Biochemist: How does a helical protein grip a site made largely of loops, where oily side chains lie among charged ones and any polar group it covers must give up its water? That is the problem facing an 82-residue minibinder against a DUF4160 domain-containing protein from Actinomycetes.

The target is: MGRRRVRRLTVASDRYLWSVSPNDTAPAVHLRKEGSRGELVVTFELGPGRFGPDGLLPSGMLMRTDGQVLNLNEPGVVRALLDQALAGGWAADDPTRTTLDGWDFFDAASIRP

The starting binder is: QFFSGPNPTEEFLDRMERARAKAEEIRAIGAADREKRRRKLHNLRGQFLFLVREAAKQGLKDERVRRVIEEFRRLLRRLRAE

Backbone model:
């Protein structure tokens, strides 16, 4: 149900569509700017020290060994991931699919002033 | 507060029942796919340690909580040995 739900996120005058893709090995957030052809996929490959829900924790929840958590269903978290991707040079108007390692953004997404 | 419902103790116990079900799924993988089994067991243990930490932060001191934690630790130890 929530996996296929497309939600909106507004940044200034721009609107983005986003959804969470559950996956046993690599949960991801998919984003695209409304009116643009570019697609962003921020993936969180699970592994040593990098944990996901797999039916036990709430859907979208990610965790590290240090006990820090993120919930990919929180719009503030998704906004932080988007901000990091844009700062890193993601071009929403470029008609390509860009895949980024979301764990690189984990700390930034954990800080939501 | 992770256990935010009206009965945090029961919420913890319910999640531990789901953890037990997941442990049985992992046991069923067995030797057929050792890498998949290892990854799922690692993830389950991480989730368990998180739940224990959250229960402690919320002061869940019910005897059933303590018993379930110890039983699950023993279950994880057995699965690693298999």
């Amino acid at each position: 149900m929530g996996r296929r739900r497309v939600r909106r996120l507004t940044v200034a005058s721009d609107r983005y569509l986003w959804s969470v893709s559950p996956n046993d090995t690599a949960p991801a957030v998919h984003l695209r700017k409304e009116g643009s052809r570019g697609e962003l996929v921020v993936t969180f490959e699970l592994g040593p020290g990098r944990f996901g829900p797999d039916g036990l924790l709430p859907s979208g929840m990610l965790m590290r060994t240090d006990g820090q958590v993120l919930n990919l269903n929180e719009p503030g978290v998704v906004r932080a991931l988007l901000d990091q991707a844009l700062a890193g040079g993601w071009a929403a108007d470029d008609p390509t699919r860009t895949t980024l390692d979301g764990w690189d953004f984990f700390d930034a997404a954990s800080i939501r002033p | 507060q992770f256990f935010s419902g009206p009965n945090p103790t029961e919420e913890f116990l319910d999640r531990m029942e789901r953890a037990r079900a997941k442990a049985e799924e992992i046991r069923a993988i067995g030797a057929a796919d050792r890498e998949k089994r290892r990854r799922k067991l690692h993830n389950l243990r991480g989730q368990f340690l998180f739940l224990v930490r959250e229960a402690a932060k919320q002061g869940l001191k019910d005897e059933r909580v303590r018993r379930v934690i110890e039983e699950f630790r023993r279950l994880l130890r057995r699965l690693r040995a298999e």

Structural biologist: Much of the site is the target's loop from G47 to P58, with strand residues M61, M63 and V69 alongside. Every structure here is computed, and every verdict on binding comes from a prediction, not a measurement.

Biochemist: The first candidate is Q47R, in the binder's second helix. How does it compare with the start?

Structural biologist: Predicted affinity falls sharply. The binder's Q47 hydrogen-bonds to the backbone of target G52, P53 and L57, and rests against P53, L56 and L57. With arginine, the complex cannot be modelled reliably. A longer, charged side chain probably fits poorly where a neutral amide sat.

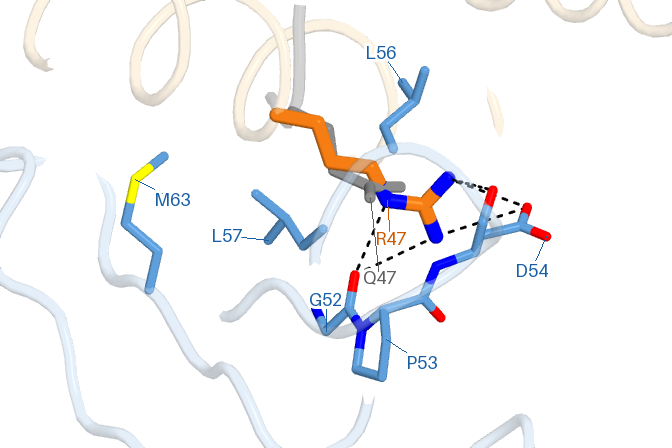
Q47R is shown near target G52, P53, L56 and L57, with the old side chain gray, the new one orange and the target's residues blue. These views use one predicted model apiece and draw its polar contacts as dashes; the description keeps to bonds found in a majority of the models.

Biochemist: What about N43S, one turn earlier on that helix?

Structural biologist: It is a poorer predicted binder. Binder N43 donates a hydrogen bond to the backbone of target G52. Serine may be too short to reach, though the variant's placement is too uncertain to tell.

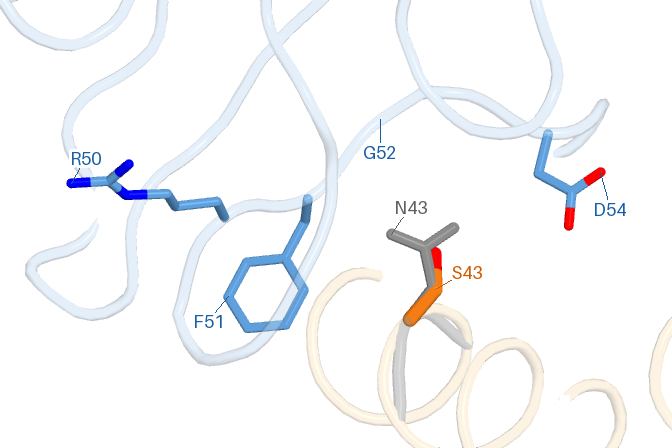
N43S appears beside target F51, G52 and D54, with the variant laid onto the earlier design's pose.

Biochemist: And F72Q, in the binder's third helix?

Structural biologist: The predicted effect is positive, and this becomes the running best. Neither side chain keeps up any contact with the target, and binder Q47 even loses its hydrogen bond to target L57. The contacts do not explain the gain.

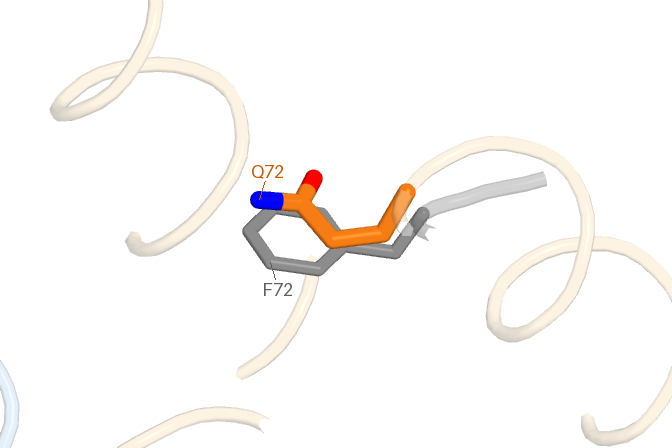
F72Q is shown alone, with no target residue close enough to be drawn.

Biochemist: Next is F2I/H42F/R53K, spanning the binder's opening loop and second helix.

Structural biologist: Predicted affinity is far lower. Beforehand, binder F2 lies against target P58 and M61, while R53 only grazes G67. Binder H42 touches target P48 and F51 and hydrogen-bonds to the G47 and G49 backbone, which phenylalanine's side chain cannot do. The variant has no dependable docking, and no single mutation can be blamed.

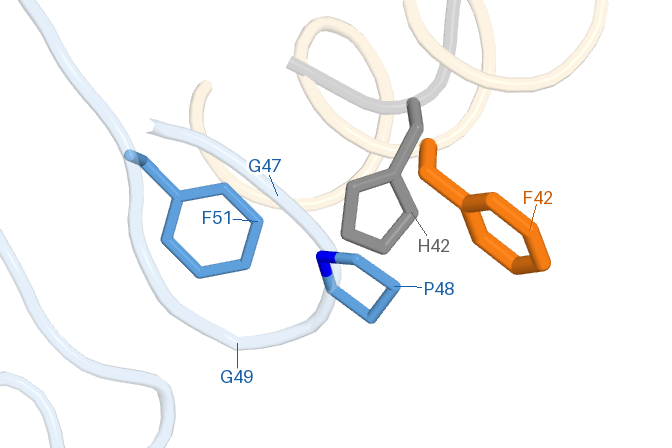
H42F is shown with target G47, P48, G49 and F51.

Biochemist: How does F50L fare, in the binder's second helix?

Structural biologist: It is predicted to diminish binding greatly. The F50 ring spans target L57, M61, M63 and V69. Leucine misses M61, and binder F2 loses touch with target P58. I infer that this patch needs the breadth of an aromatic ring, with greasiness alone being insufficient.

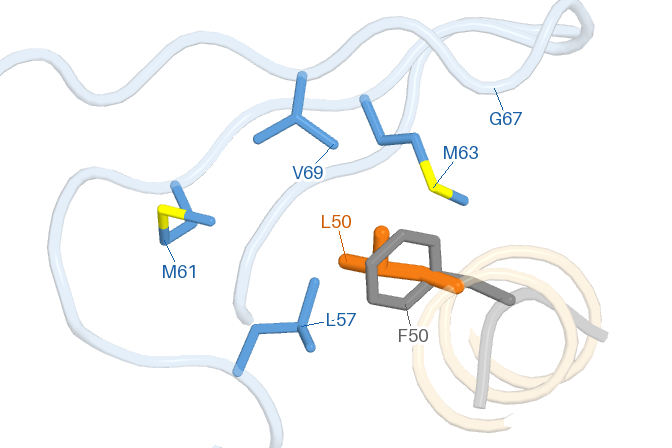
F50L is shown among target L57, M61, M63 and V69.

Biochemist: What happens with Q1S/R37A/H42N, at the binder's tip and in its second helix?

Structural biologist: Predicted affinity rises, so all three join F72Q in the running best. Binder positions 1 and 37 have no lasting target contact before or after. N42 keeps histidine's hydrogen bond to the target's G47 backbone but gives up G49, P48 and F51, while binder F2 gains contact with L57. A small amide may be enough at 42, but the credit belongs to the set.

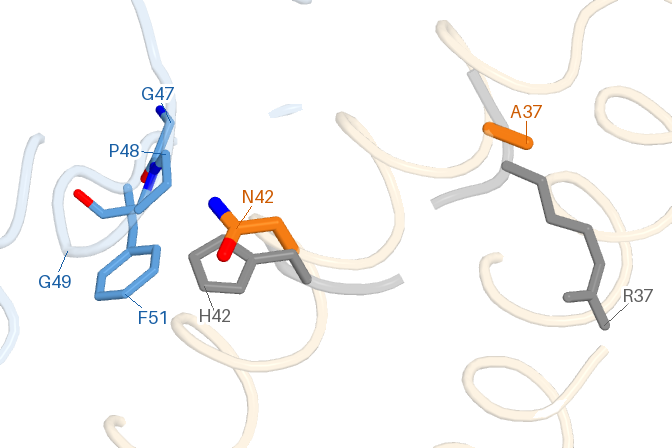
H42N and R37A are shown, along with target G47, P48, G49 and F51.

Biochemist: Now Q47D, which puts an acid in the binder's second helix.

Structural biologist: The predicted effect is strongly negative. Aspartate still touches target L56 and L57, but the hydrogen bonds to G52 and P53 disappear. A carboxylate cannot donate to backbone carbonyls, and is probably costly to bury beside leucines. Binder K40 also loses a salt bridge to target D24, and new contacts from binder R39 and N42 do not appear to compensate.

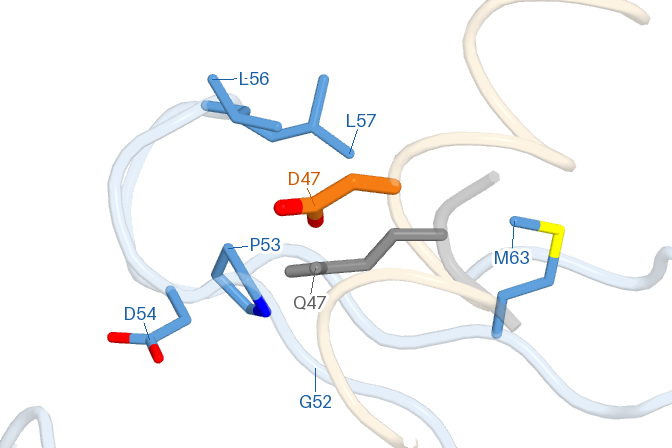
Q47D is shown near target G52, P53, L56 and L57.

Biochemist: And an aromatic ring at the same position, Q47F?

Structural biologist: Predicted affinity is lower, although the drop is smaller than with aspartate. Phenylalanine keeps the contacts with target L56 and L57 but forms neither backbone hydrogen bond, and the K40 bridge to target D24 goes again. The ring presumably suits the leucines while leaving the loop's backbone without a partner.

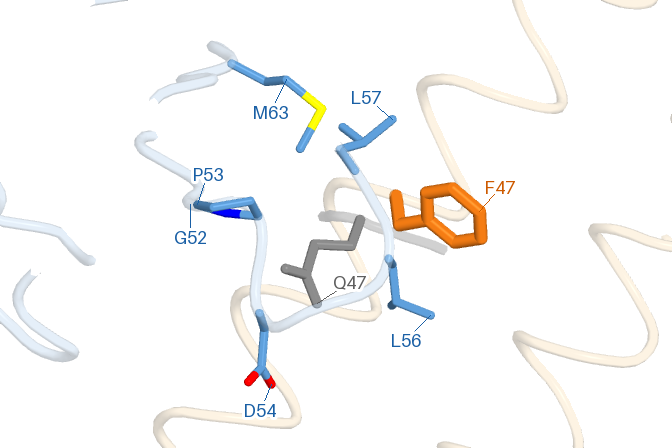
Q47F is shown with target G52, P53, L56 and L57.

Biochemist: What does L51E do, a turn further along the binder's helix?

Structural biologist: It makes a much poorer predicted binder. L51 sits against target L57, whereas glutamate merely brushes L56 and L57. Binder F2 and F50 both lose target M61, and F2 loses L57 too. A charge here seems to unsettle the surrounding hydrophobic cluster.

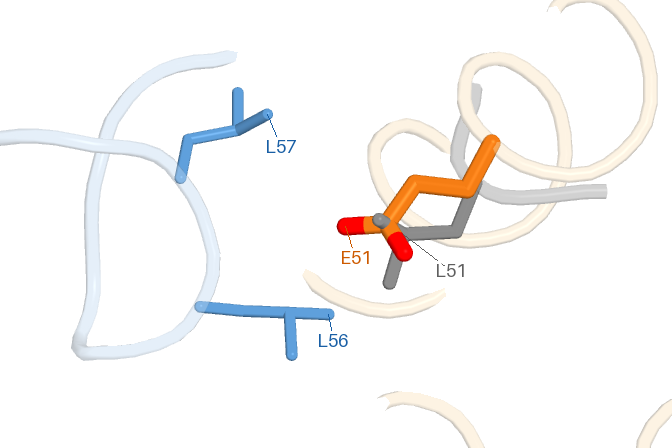
L51E appears beside target L56 and L57.

Biochemist: What about R15Y, in the binder's first helix?

Structural biologist: It is predicted to boost binding, and is carried into the running best. Arginine hydrogen-bonds to the backbone of target L56. Tyrosine gives that up and lies against both L56 and L57, while binder F2 loses L57 and A19 loses L56. A broad ring is plausibly a better cover for the leucines than a charged chain.

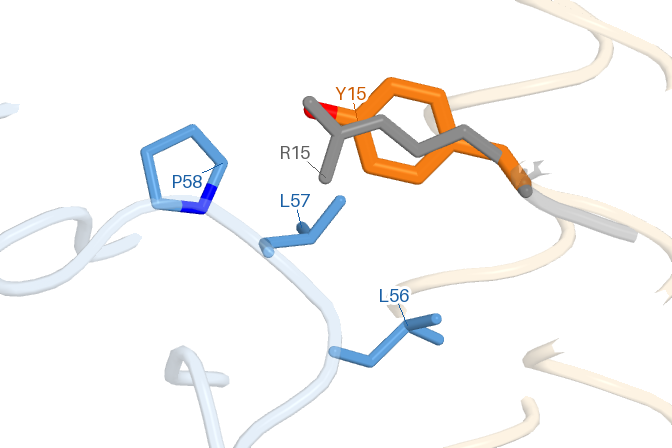
R15Y is shown with target L56, L57 and P58.

Biochemist: The next candidate is R18F/K22P/N42L, across the binder's first two helices.

Structural biologist: Predicted affinity falls steeply. In the running best, binder R18 skims target L56, K22 forms a salt bridge and a backbone hydrogen bond with D54, and N42 bonds to G47. The variant yields no trustworthy arrangement. Its new side chains cannot make those polar links, and proline may disrupt the helix, but their effects cannot be separated.

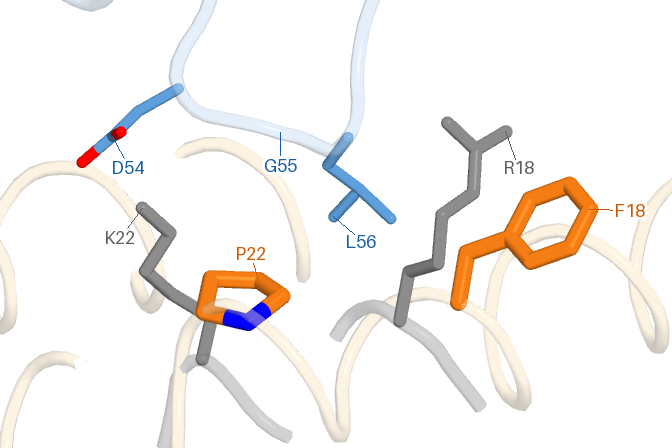
K22P and R18F are shown near target D54, G55 and L56.

Biochemist: What does Q47D do now that the binder carries Y15?

Structural biologist: Once more, predicted affinity is far lower. Aspartate stays against target L56 and L57 without glutamine's hydrogen bonds to G52 and P53. This time binder N43 also loses its hold on target F51 and G52, suggesting that the two amides support one another along the loop.

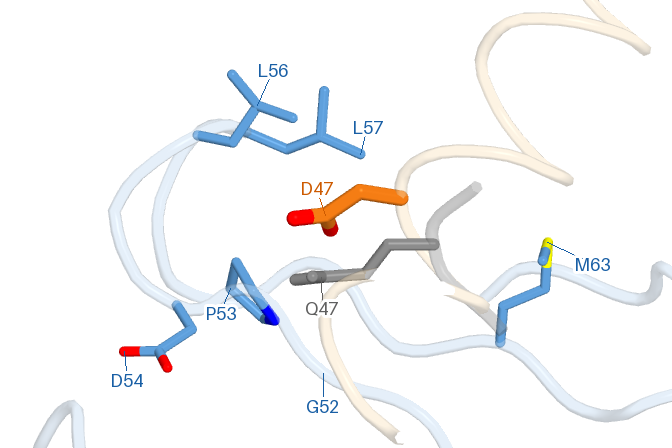
Q47D is shown amid target G52, P53, L56 and L57.

Biochemist: And N43L, a nonpolar residue of similar size in the binder's second helix?

Structural biologist: The predicted effect is negative, and large. Leucine keeps asparagine's contact with target F51 and adds D54, but cannot hydrogen-bond to G52. The links from binder N42 to target G47 and from K40 to D24 vanish too. Taken with serine, this suggests that position 43 needs both a hydrogen-bond donor and enough reach.

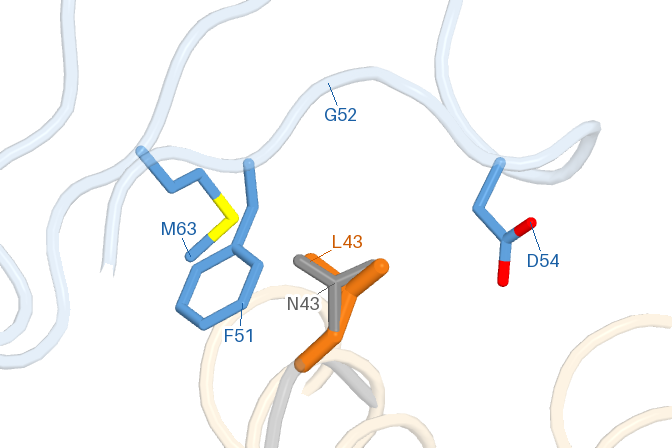
N43L is shown near target F51, G52 and D54, with the old binder laid onto the new pose.

Biochemist: How about trimming the binder's opening loop with F2A?

Structural biologist: That is predicted to diminish binding. Phenylalanine covers target P58 and M61, while alanine keeps no regular contact. Binder F50 picks up target L57, yet this apparently fails to replace the lost nonpolar surface.

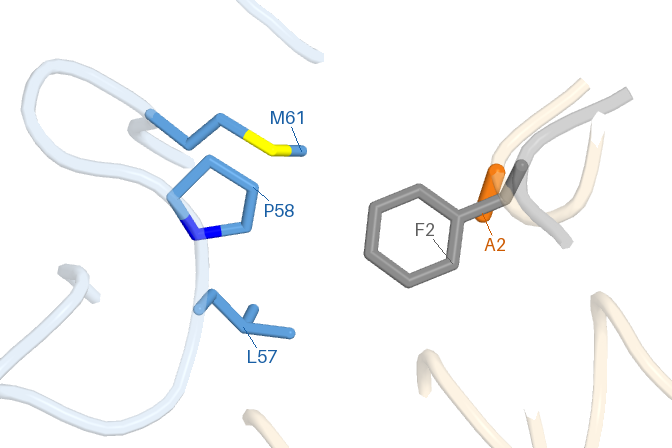
F2A is shown with target L57, P58 and M61.

Biochemist: What if the ring in the binder's second helix gains a hydroxyl, as F50Y?

Structural biologist: Predicted affinity is essentially unchanged, so the running best keeps F50. Tyrosine retains target M61 and M63 and also reaches V69. That fits the idea that the ring matters here, with the hydroxyl simply tolerated.

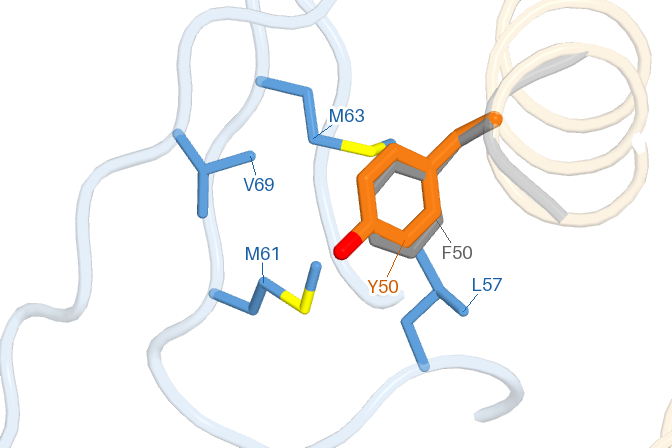
F50Y is shown among target L57, M61, M63 and V69.

Biochemist: And R18M, in the binder's first helix?

Structural biologist: The predicted effect is about neutral, and R18 stays. Methionine settles against target L56, which arginine hardly reaches. This may be a peripheral spot where closer contact earns little.

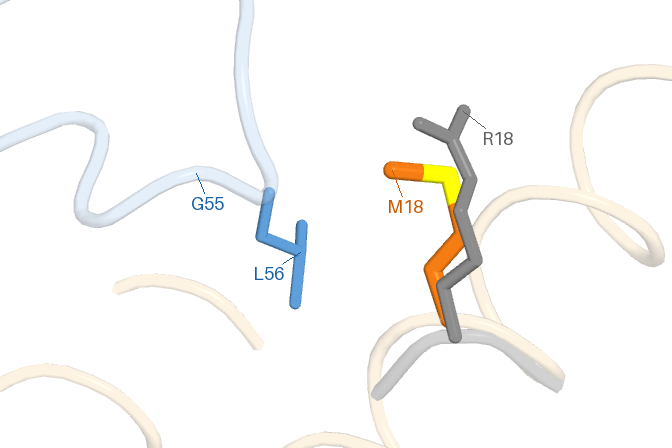
R18M appears beside target G55 and L56.

Biochemist: What comes of R18F/N42F/Q47L, three nonpolar replacements in the binder?

Structural biologist: Predicted affinity falls. Binder F18 only skirts target L56, as arginine did. F42 lies against target G47, P48 and F51, and L47 against P53, L56, L57 and M63, but the backbone hydrogen bonds from both positions are gone. The wider nonpolar contact seems not to repay them, though the mutations cannot be judged individually.

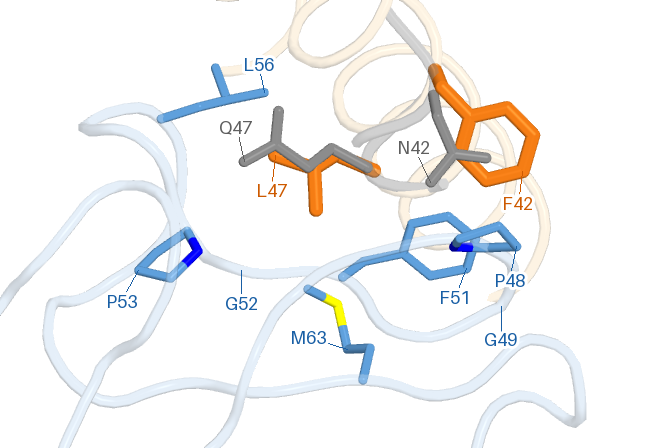
Q47L and N42F are shown with target P48, F51, G52, P53, L56 and M63.

Biochemist: And K22L/N42L/F50Y, in the binder's first and second helices?

Structural biologist: This is a far poorer predicted binder. Binder L22 touches target G55 in place of lysine's bonds to D54, and L42 grazes F51 instead of bonding to G47. Y50 spreads over target L57, M61, M63 and V69, while binder Q47 swaps its G52 hydrogen bond for one to L57. Since F50Y alone is neutral, suspicion falls on the two leucines, without distinguishing between them.

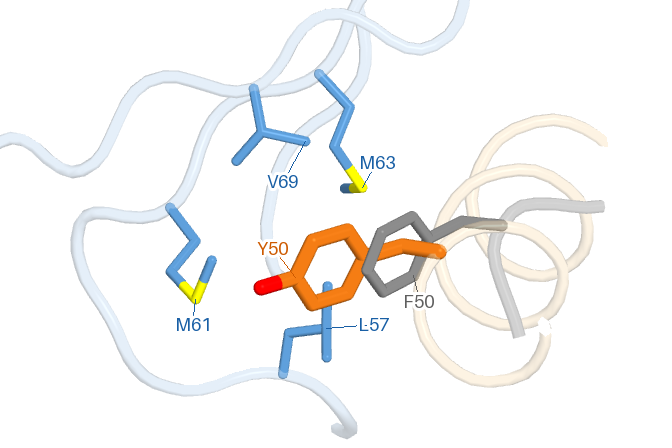
F50Y is shown with target L57, M61, M63 and V69.

Biochemist: What about Y15E, in the binder's first helix?

Structural biologist: Predicted affinity is lower. Glutamate makes only glancing contact with target L56 and L57, which tyrosine covers, although binder F2 regains L57 and A19 regains L56. With arginine also trailing tyrosine, the leucines appear to prefer a ring to either charge.

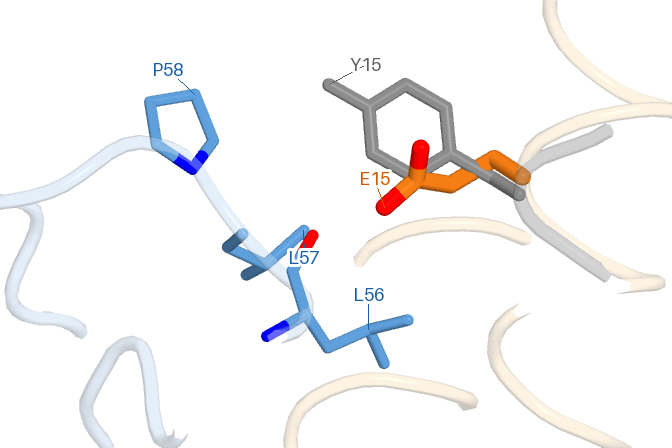
Y15E is shown near target L56, L57 and P58.

Biochemist: Which design comes out best overall?

Structural biologist: The one carrying Q1S/R15Y/R37A/H42N/F72Q. Its predicted affinity is far higher than the start's, and its interface is modelled with confidence.

Its sequence is: SFFSGPNPTEEFLDYMERARAKAEEIRAIGAADREKARRKLNNLRGQFLFLVREAAKQGLKDERVRRVIEEQRRLLRRLRAE

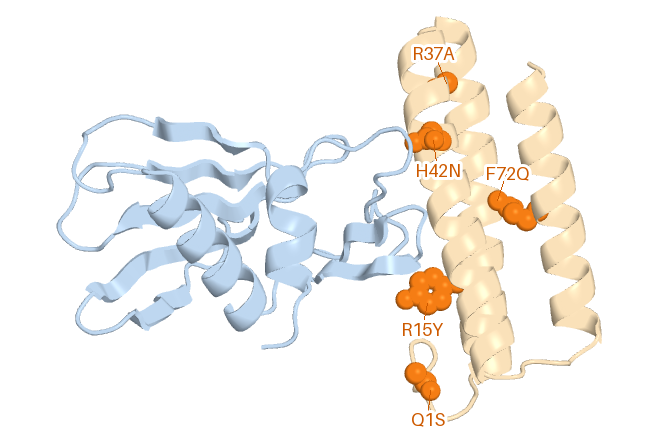
The whole final complex is shown with the target pale blue, the binder pale orange and the side chains that differ from the start as orange spheres.

Biochemist: So what does this target want from a binder?

Structural biologist: The predictions favor neutral amides facing the loop's backbone, surrounded by hydrophobic cover. Binder Q47 bonds to target G52 and P53, and N43 to G52, and every candidate replacing either is a poorer predicted binder. For the cover, they favor aromatic rings: binder F2 over target P58 and M61, Y15 over L56 and L57, and phenylalanine or tyrosine at 50 over M61 and M63. Binder L51 adds a nonpolar partner for target L57.

The best design also pairs binder K22 with target D54, K40 with D24 and D54, and N42 with the G47 backbone, though none of these is tested alone. Binder position 18 accepts arginine or methionine, and the benefit of F72Q remains unexplained.

The predictions argue against either charge at binder position 47, an acid at 15 or 51, shrinking the rings at 2 or 50, shortening the side chain at 43, and trading the hydrogen bonds at 43 and 47 for more hydrophobic contact.